# Mutating a nanobody against a DUF3024 domain-containing protein from Aquimarina

Target: MDASKIVDFNKAIIDSFIEELRPPADKRDQIDIGYKLVSKAYEFSEIRPDWMDASKKMEFPFAKIRYVKSQKVWKLYWMRGSGKWELYPELSDSESLQEVLQIIKEDKLHCFFG

Starting nanobody (both chains numbered sequentially): QVQLQESGGGLVQAGGSLRLSCAASGSTLSTYNVGWYRQAPGKEREFVAGIDPDGYIKYADSVKGRFTISRDNDTVYLQMNSLKPEDTAVYYCAANNPKARYRRGYGIYWGQGTQVTVSS

A model of the two together, with the target as the first chain:
Amino acid sequence: MDASKIVDFNKAIIDSFIEELRPPADKRDQIDIGYKLVSKAYEFSEIRPDWMDASKKMEFPFAKIRYVKSQKVWKLYWMRGSGKWELYPELSDSESLQEVLQIIKEDKLHCFFG
Amino acid sequence: QVQLQESGGGLVQAGGSLRLSCAASGSTLSTYNVGWYRQAPGKEREFVAGIDPDGYIKYADSVKGRFTISRDNDTVYLQMNSLKPEDTAVYYCAANNPKARYRRGYGIYWGQGTQVTVSS
């Protein structure tokens, strides 16, 4: 299976996760959830309008996941108040993308959504 | 929940002044981003002025030099000088907590609005 098809599978799973996590459509102009691929990692952000300029969208990163091919695992990071990424506490590396996304959704340690 | 109450609107002749106030019931605004917005009939709501918890202030270009936003304890004010008929609108106070997160109390709280009418 080529790398392009593997990326397509991951994207489909992450897109479904985002749709599940997003607020109702009528609140998305105030706050939304999205992700982007940055340096081969998926970075998840809250998306809000600039409160001083509603035409401008601001992104506030809260989670990052990266697949490490040599180890065949996903690593999960959270955003510190300092603005630095830190490895999520109490997670061993996971072979399952769905497991990592579920950890983000549950937010048991209040690292992602406070 | 934060409930915002605007006051100070009214009818004024062009060139006149008004001072709007915004206060929160049951909470303080000192930790909030607080902004004034306005909406004239048939137009989209637009940003007028804002102040953040650190005291950073921004104005819309259309009001710079005429309007002054300030904070006094838990009340945010908008001093509107040299008023023009095009300033006629309903003025809204809005607040959001910059530290609140999605699913953990984030929200934009809007007041009911106060009418400002500037006659020529």
């Amino acid at each position: 299976m080529d790398a392009s098809k593997i990326v397509d599978f991951n994207k489909a799973i992450i897109d479904s996760f985002i749709e599940e996590l997003r607020p109702p459509a009528d609140k998305r102009d105030q706050i939304d959830i999205g992700y982007k691929l940055v340096s081969k990692a998926y970075e998840f952000s809250e998306i809000r309008p600039d409160w001083m300029d509603a035409s401008k969208k601001m992104e506030f990163p809260f989670a990052k996941i990266r697949y490490v091919k040599s180890q065949k695992v996903w690593k999960l990071y959270w955003m510190r108040g300092s603005g630095k990424w830190e490895l999520y506490p109490e997670l061993s590396d996971s072979e399952s993308l769905q497991e990592v996304l579920q950890i983000i959704k549950e937010d048991k340690l209040h690292c992602f959504f406070g | 929940q934060v409930q915002l109450q605007e006051s100070g609107g009214g009818l004024v002749q062009a060139g006149g002044s008004l001072r709007l106030s915004c206060a929160a019931s049951g909470s303080t605004l000192s930790t909030y981003n607080v902004g004034w917005y306005r909406q004239a009939p048939g137009k989209e709501r637009e940003f007028v002025a804002g102040i953040d918890p650190d005291g950073y202030i921004k104005y819309a270009d259309s009001v710079k030099g005429r309007f002054t936003i300030s904070r006094d304890n838990d009340t945010v004010y908008l001093q509107m000088n040299s008023l023009k008929p095009e300033d006629t609108a309903v003025y809204y106070c809005a607040a959001n907590n910059p530290k609140a997160r999605y699913r953990r109390g984030y929200g934009i709280y809007w007041g009911q609005g106060t009418q400002v009418t500037v006659s020529s």

All structures and binding changes here are a computer model's predictions, not measurements.

## Step 1: Tyr102Trp/Ile108Val

In the nanobody's CDR3, Tyr102 lies against the target's Pro23, Ile31, Ile33, Glu46 and Phe113 and hydrogen-bonds with Leu21 and Glu46, while Ile108 rests on target Gln30. The pair gives a predicted gain and is carried forward.

Trp102 keeps those hydrogen bonds and trades Ile33 and Phe113 for Pro24, Val108 only grazes Gln30, and binder Lys58 gains a hydrogen bond to the target's Met52 backbone. A broad indole plausibly suits the prolines, but neither mutation is tested alone.

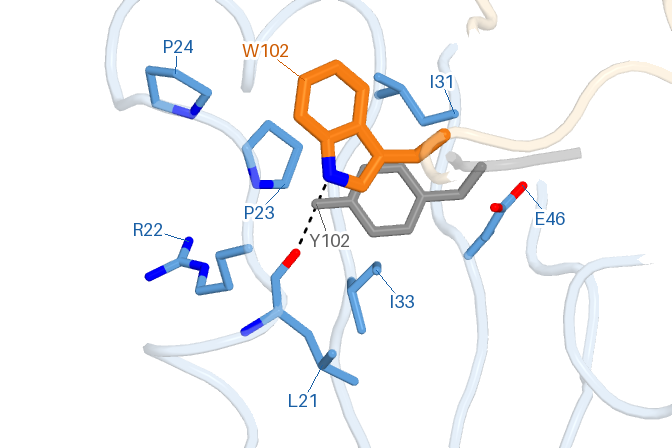
Tyr102Trp near target Leu21, Pro23, Pro24 and Ile31, with the old side chain gray, the new one orange and target residues blue. Dashes in these pictures mark polar contacts in a single prediction; the discussion ignores those that don't recur across predictions.

## Step 2: Arg104Thr

Arg104 in CDR3 forms a salt bridge with target Asp107, hydrogen-bonds to His110 and Gly114, and lies along Phe113. Threonine is predicted to be harmless, but offers no clear gain and is not kept.

Thr104 just brushes Phe113 and Gly114. Elsewhere, binder Val108 gains a backbone hydrogen bond to target Gln30, and Lys58 loses its bond. Arginine's polar network appears less essential than it looks.

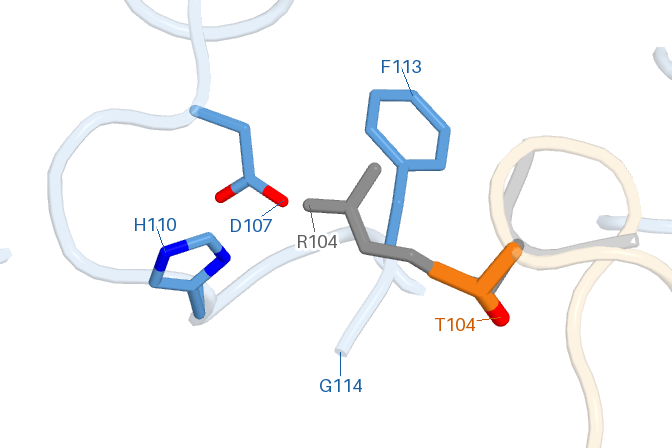
Arg104Thr beside target Asp107, His110, Phe113 and Gly114.

## Step 3: Arg104Val

Valine now replaces the same arginine, the partner of target Asp107 and His110. Predicted affinity falls, so Arg104 stays.

Valine makes the same faint contacts as threonine, so the lost salt bridge alone cannot explain the result. Threonine's hydroxyl may suit these polar surroundings better than a methyl group.

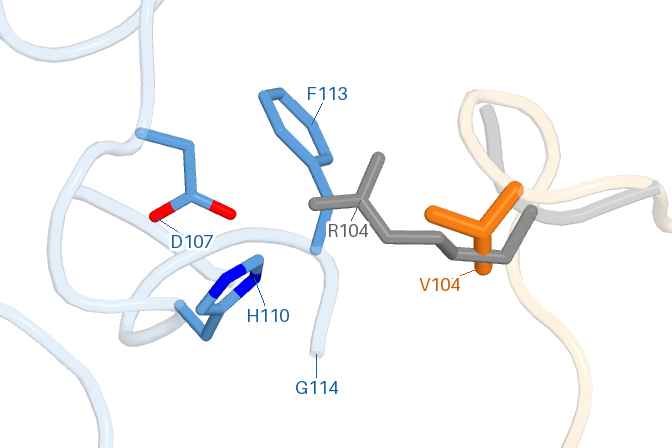
Arg104Val with target Asp107, His110, Phe113 and Gly114.

## Step 4: Arg101Gln/Val108Ile

CDR3's Arg101 pairs with Glu46 on a target strand, leans on Phe113 and hydrogen-bonds to the Phe112 backbone, close to the like-charged Arg48. Val108 skims target Gln30. The result is a large predicted loss, and both mutations are dropped.

Gln101 still contacts Glu46 and Phe113 and hydrogen-bonds to Gly114, but cannot form a salt bridge. Ile108 regains its hold on Gln30, while Lys58 loses its hydrogen bond. The missing charge is the likelier cause, though this step does not isolate it.

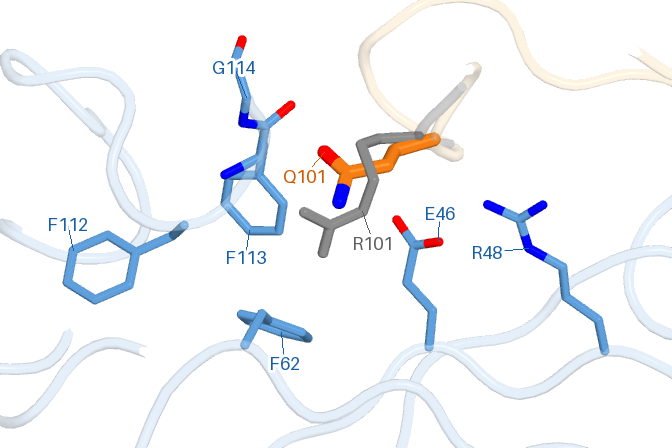
Arg101Gln among target Glu46, Arg48, Phe112, Phe113 and Gly114.

## Step 5: Tyr56Ser/Trp102Pro

Tyr56 in CDR2 touches target Met52, and Trp102 covers Pro23, Pro24 and Ile31. Together these mutations are expected to reduce affinity sharply, and they are discarded.

The model cannot place this variant reliably. Both aromatic rings are gone, and proline lacks a backbone NH to donate toward Glu46, so either change could contribute.

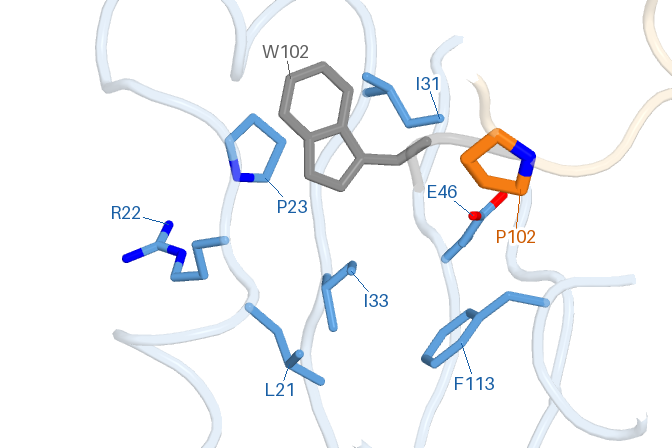
Trp102Pro, laid onto the earlier design's pose, near target Leu21, Pro23, Ile31 and Glu46.

## Step 6: Gly50Val

Gly50 in CDR2 makes only glancing contact with the target's Trp51 and Met52 loop. Valine is predicted to be harmful, so glycine remains.

Val50 contacts both residues, and binder Asp52 and Asn96 also gain contact with the loop. However, framework Tyr37 loses its hydrogen bond to the Trp51 backbone, and Phe47 loses Met52. The added bulk probably nudges the loop away from the framework.

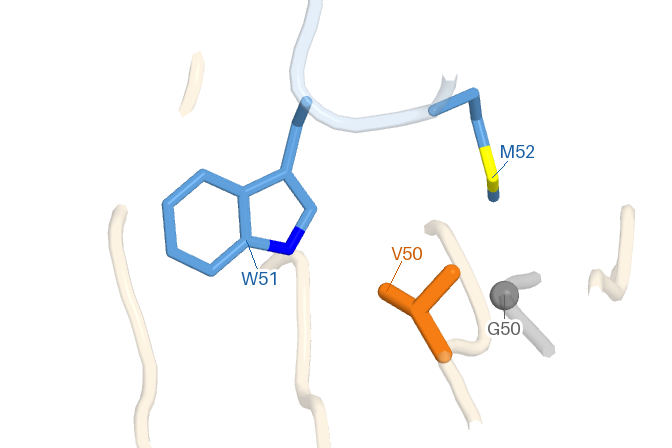
Gly50Val next to target Trp51 and Met52.

## Step 7: Pro98Ala/Arg103Tyr

Within CDR3, Pro98 is at the edge of contact with target Arg48, while Arg103 rests against Leu21 and Phe113 and hydrogen-bonds to the Lys105 backbone. Predicted affinity falls steeply, and neither mutation is kept.

No dependable complex emerges. Tyrosine may fit poorly where a flexible arginine reaches a backbone carbonyl, or losing proline may loosen CDR3.

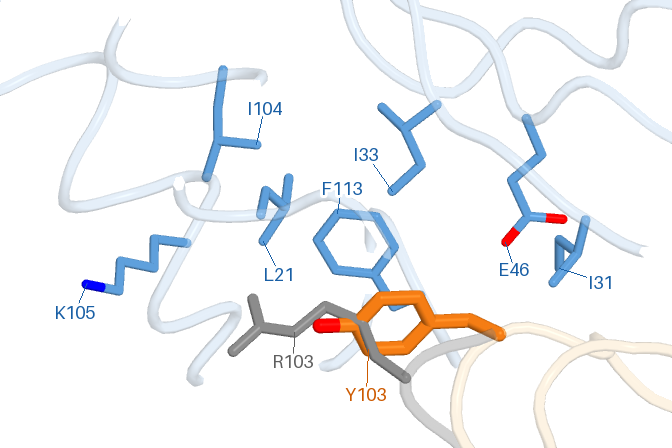
Arg103Tyr with target Leu21, Lys105 and Phe113.

## Step 8: Tyr106Lys

The CDR3 residue Tyr106 sits against target Ile31 and Arg48. Lysine brings a large predicted loss and is rejected.

The binding geometry becomes uncertain. A ring can cover both isoleucine and the flat end of arginine, whereas lysine likely offers less packing and is repelled by Arg48.

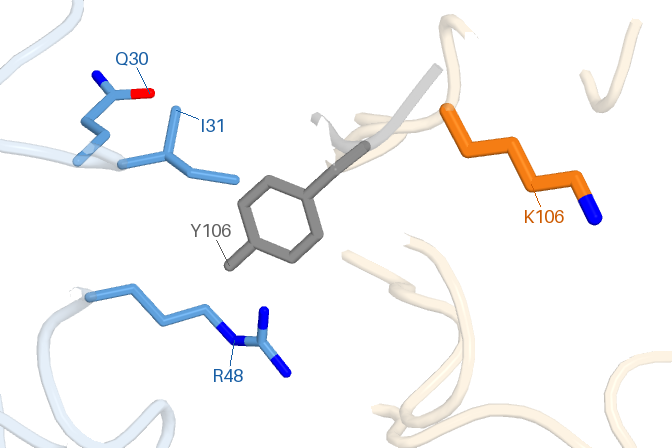
Tyr106Lys beside target Gln30, Ile31 and Arg48.

## Step 9: Val108Trp

Val108, in CDR3, has only light contact with target Gln30. Tryptophan leaves predicted affinity about level, so the best design so far keeps valine.

Trp108 reaches both Gln30 and Trp51. This position seems to have room for bulk without rewarding the extra contact.

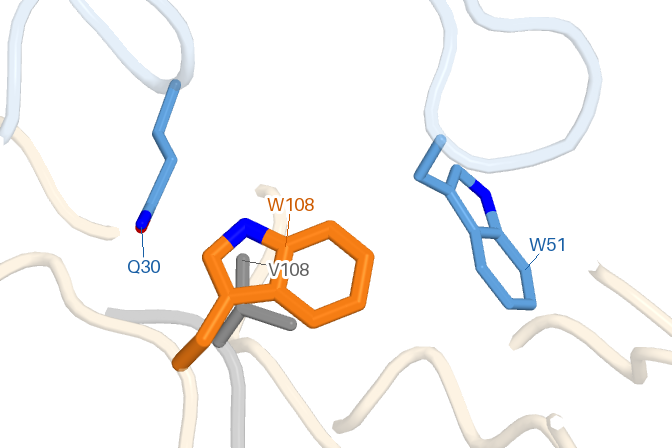
Val108Trp with target Gln30 and Trp51.

## Step 10: Asn33Asp

Asn33 in CDR1 lies against target Trp51. Aspartate is expected to reduce affinity and is not adopted.

Asp33 keeps the contact and even adds a hydrogen bond to Trp51. Stripping water from a charged group beside the indole may cost more than that bond returns.

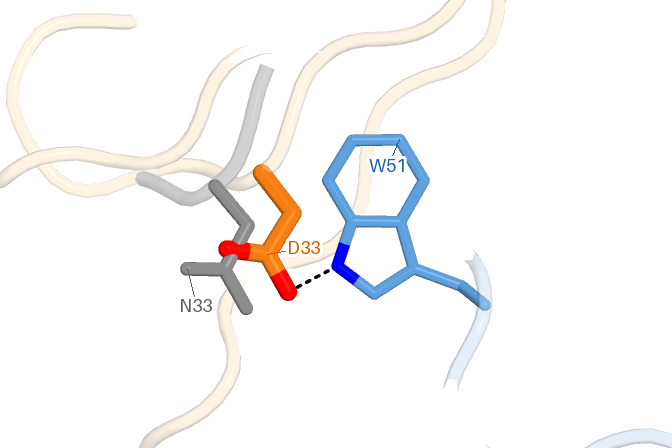
Asn33Asp against target Trp51.

## Step 11: Lys58His/Trp102Asp

CDR2's Lys58 touches target Met52 and hydrogen-bonds to its backbone, while Trp102 occupies the patch around Pro23 and Ile31. The combination is predicted to be very harmful and is set aside.

The model finds no convincing arrangement. Aspartate would put a small, negative group on a largely nonpolar surface near Glu46, though His58 may share the blame.

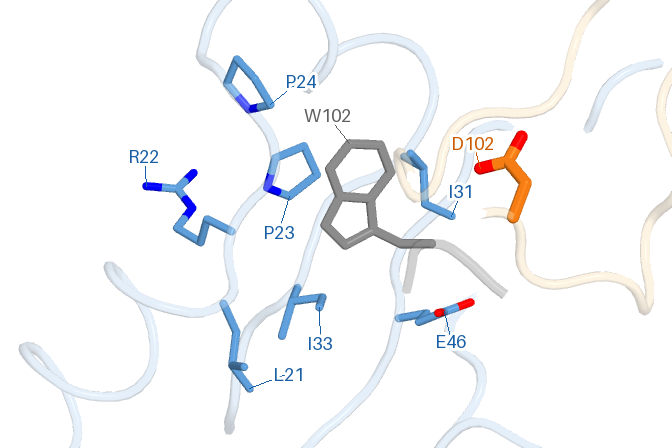
Trp102Asp, laid onto the earlier design's pose, near target Pro23, Pro24, Ile31 and Glu46.

## Step 12: Asn96Val/Arg101Tyr

Asn96 in CDR3 scarcely reaches target Trp51, and Arg101 holds the salt bridge to Glu46. Predicted affinity drops heavily, so both original residues stay.

The docking is too uncertain to give new contacts. Replacing Arg101 is a suspect, as in step 4, but valine's share is unknown.

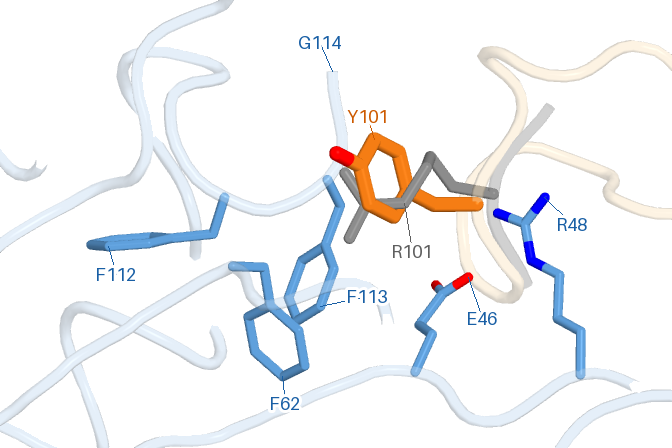
Arg101Tyr near target Glu46, Arg48 and Phe113.

## Step 13: Asn33Val

This step returns to Asn33, the CDR1 neighbor of target Trp51. Valine produces a predicted loss and is not carried forward.

Val33 still touches Trp51, now joined by binder Asp52 and Lys58, but the Tyr37 hydrogen bond and the Phe47 contact disappear, as in step 6. Branching may shift the target loop. Neutral, polar asparagine seems to fit better than either replacement.

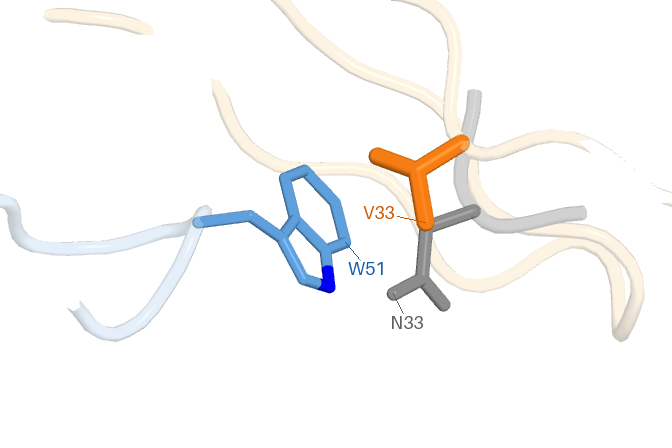
Asn33Val against target Trp51.

## Step 14: Arg101Leu

Arg101, which contacts target Glu46, Phe112 and Phe113, now changes alone. Leucine is expected to reduce affinity greatly and is dropped.

Again there is no trustworthy placement. This isolates the importance of Arg101 and fits steps 4 and 12: the site probably wants a long, positive side chain near Glu46.

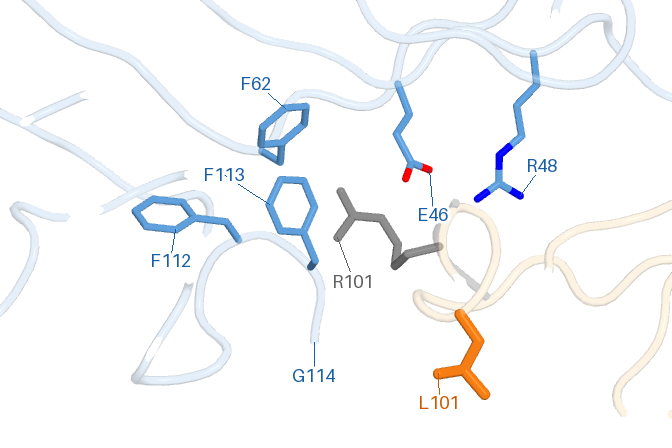
Arg101Leu, laid onto the earlier design's pose, with target Glu46, Arg48, Phe112 and Phe113.

## Step 15: Asn96Phe

Asn96, near the base of CDR3, only grazes target Trp51. Phenylalanine is predicted to be helpful and joins the best design so far.

Phe96 settles against Trp51, likely supplying aromatic packing that asparagine cannot. Lys58 and Arg101 lose their hydrogen bonds to the target backbone, and Arg101 is no longer close to target Arg48.

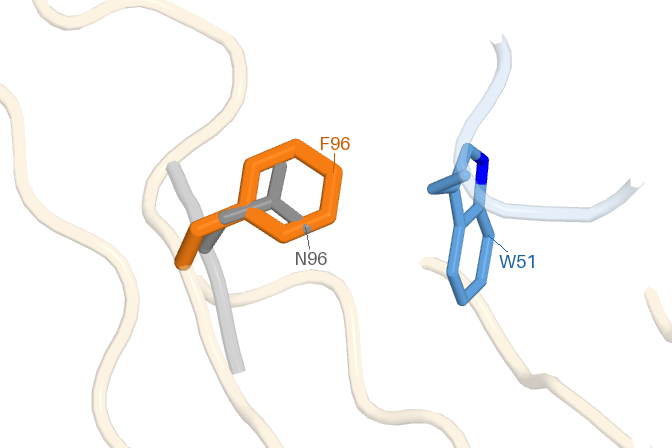
Asn96Phe beside target Trp51.

## Step 16: Ala100Leu/Gly107Glu

In CDR3, Ala100 hydrogen-bonds through its backbone to target Arg48, and Gly107 has no consistent contact. Predicted affinity rises, and both mutations are kept.

Leu100 preserves the backbone bond. Glu107 forms a salt bridge with Lys27 on a target helix, which Trp102 now touches too. The charge pair is an appealing explanation, but leucine's contribution cannot be separated from it.

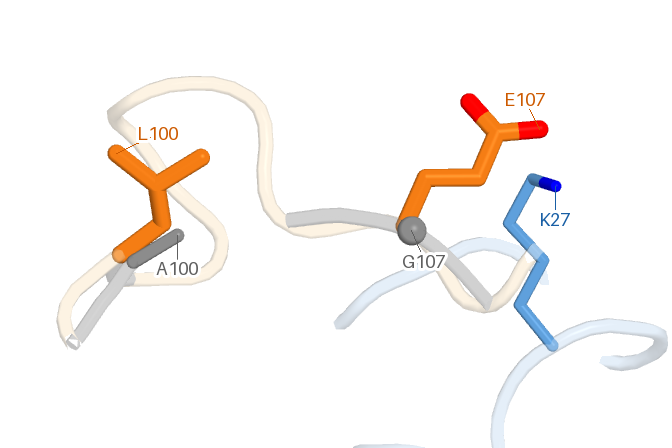
Ala100Leu/Gly107Glu with target Lys27.

## What this target wants from a binder

The overall best design carries Asn96Phe/Ala100Leu/Tyr102Trp/Gly107Glu/Ile108Val, with a confidently modelled interface and a large predicted gain over the start.

Final nanobody: QVQLQESGGGLVQAGGSLRLSCAASGSTLSTYNVGWYRQAPGKEREFVAGIDPDGYIKYADSVKGRFTISRDNDTVYLQMNSLKPEDTAVYYCAAFNPKLRWRRGYEVYWGQGTQVTVSS

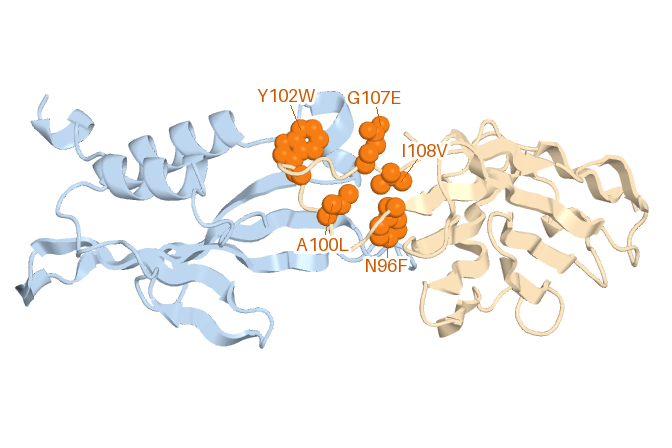
The whole final complex, with the target pale blue, the binder pale orange and the changed side chains as orange spheres.

The predictions favor a CDR3 with arginine at 101 against target Glu46 and Phe113, although its salt bridge is not evident in the final model. They favor aromatic rings at 102, over Pro23, Pro24 and Ile31, and at 106, against Ile31 and Arg48. Arg103 and a glutamate at 107 facing Lys27 also look worth keeping, though the evidence for these and for position 102 comes from paired mutations. Position 104 accepts polar arginine or threonine, and 108 tolerates a range of sizes.

Around the target's Trp51 and Met52, the predictions favor phenylalanine at 96, asparagine at 33 and glycine at 50, with framework Tyr37 and Phe47 in contact. They disfavor valine at 33, 50 or 104, aspartate at 33, lysine at 106 and the neutral replacements tried at 101. Added contacts seem a poor trade when they displace that loop from the framework.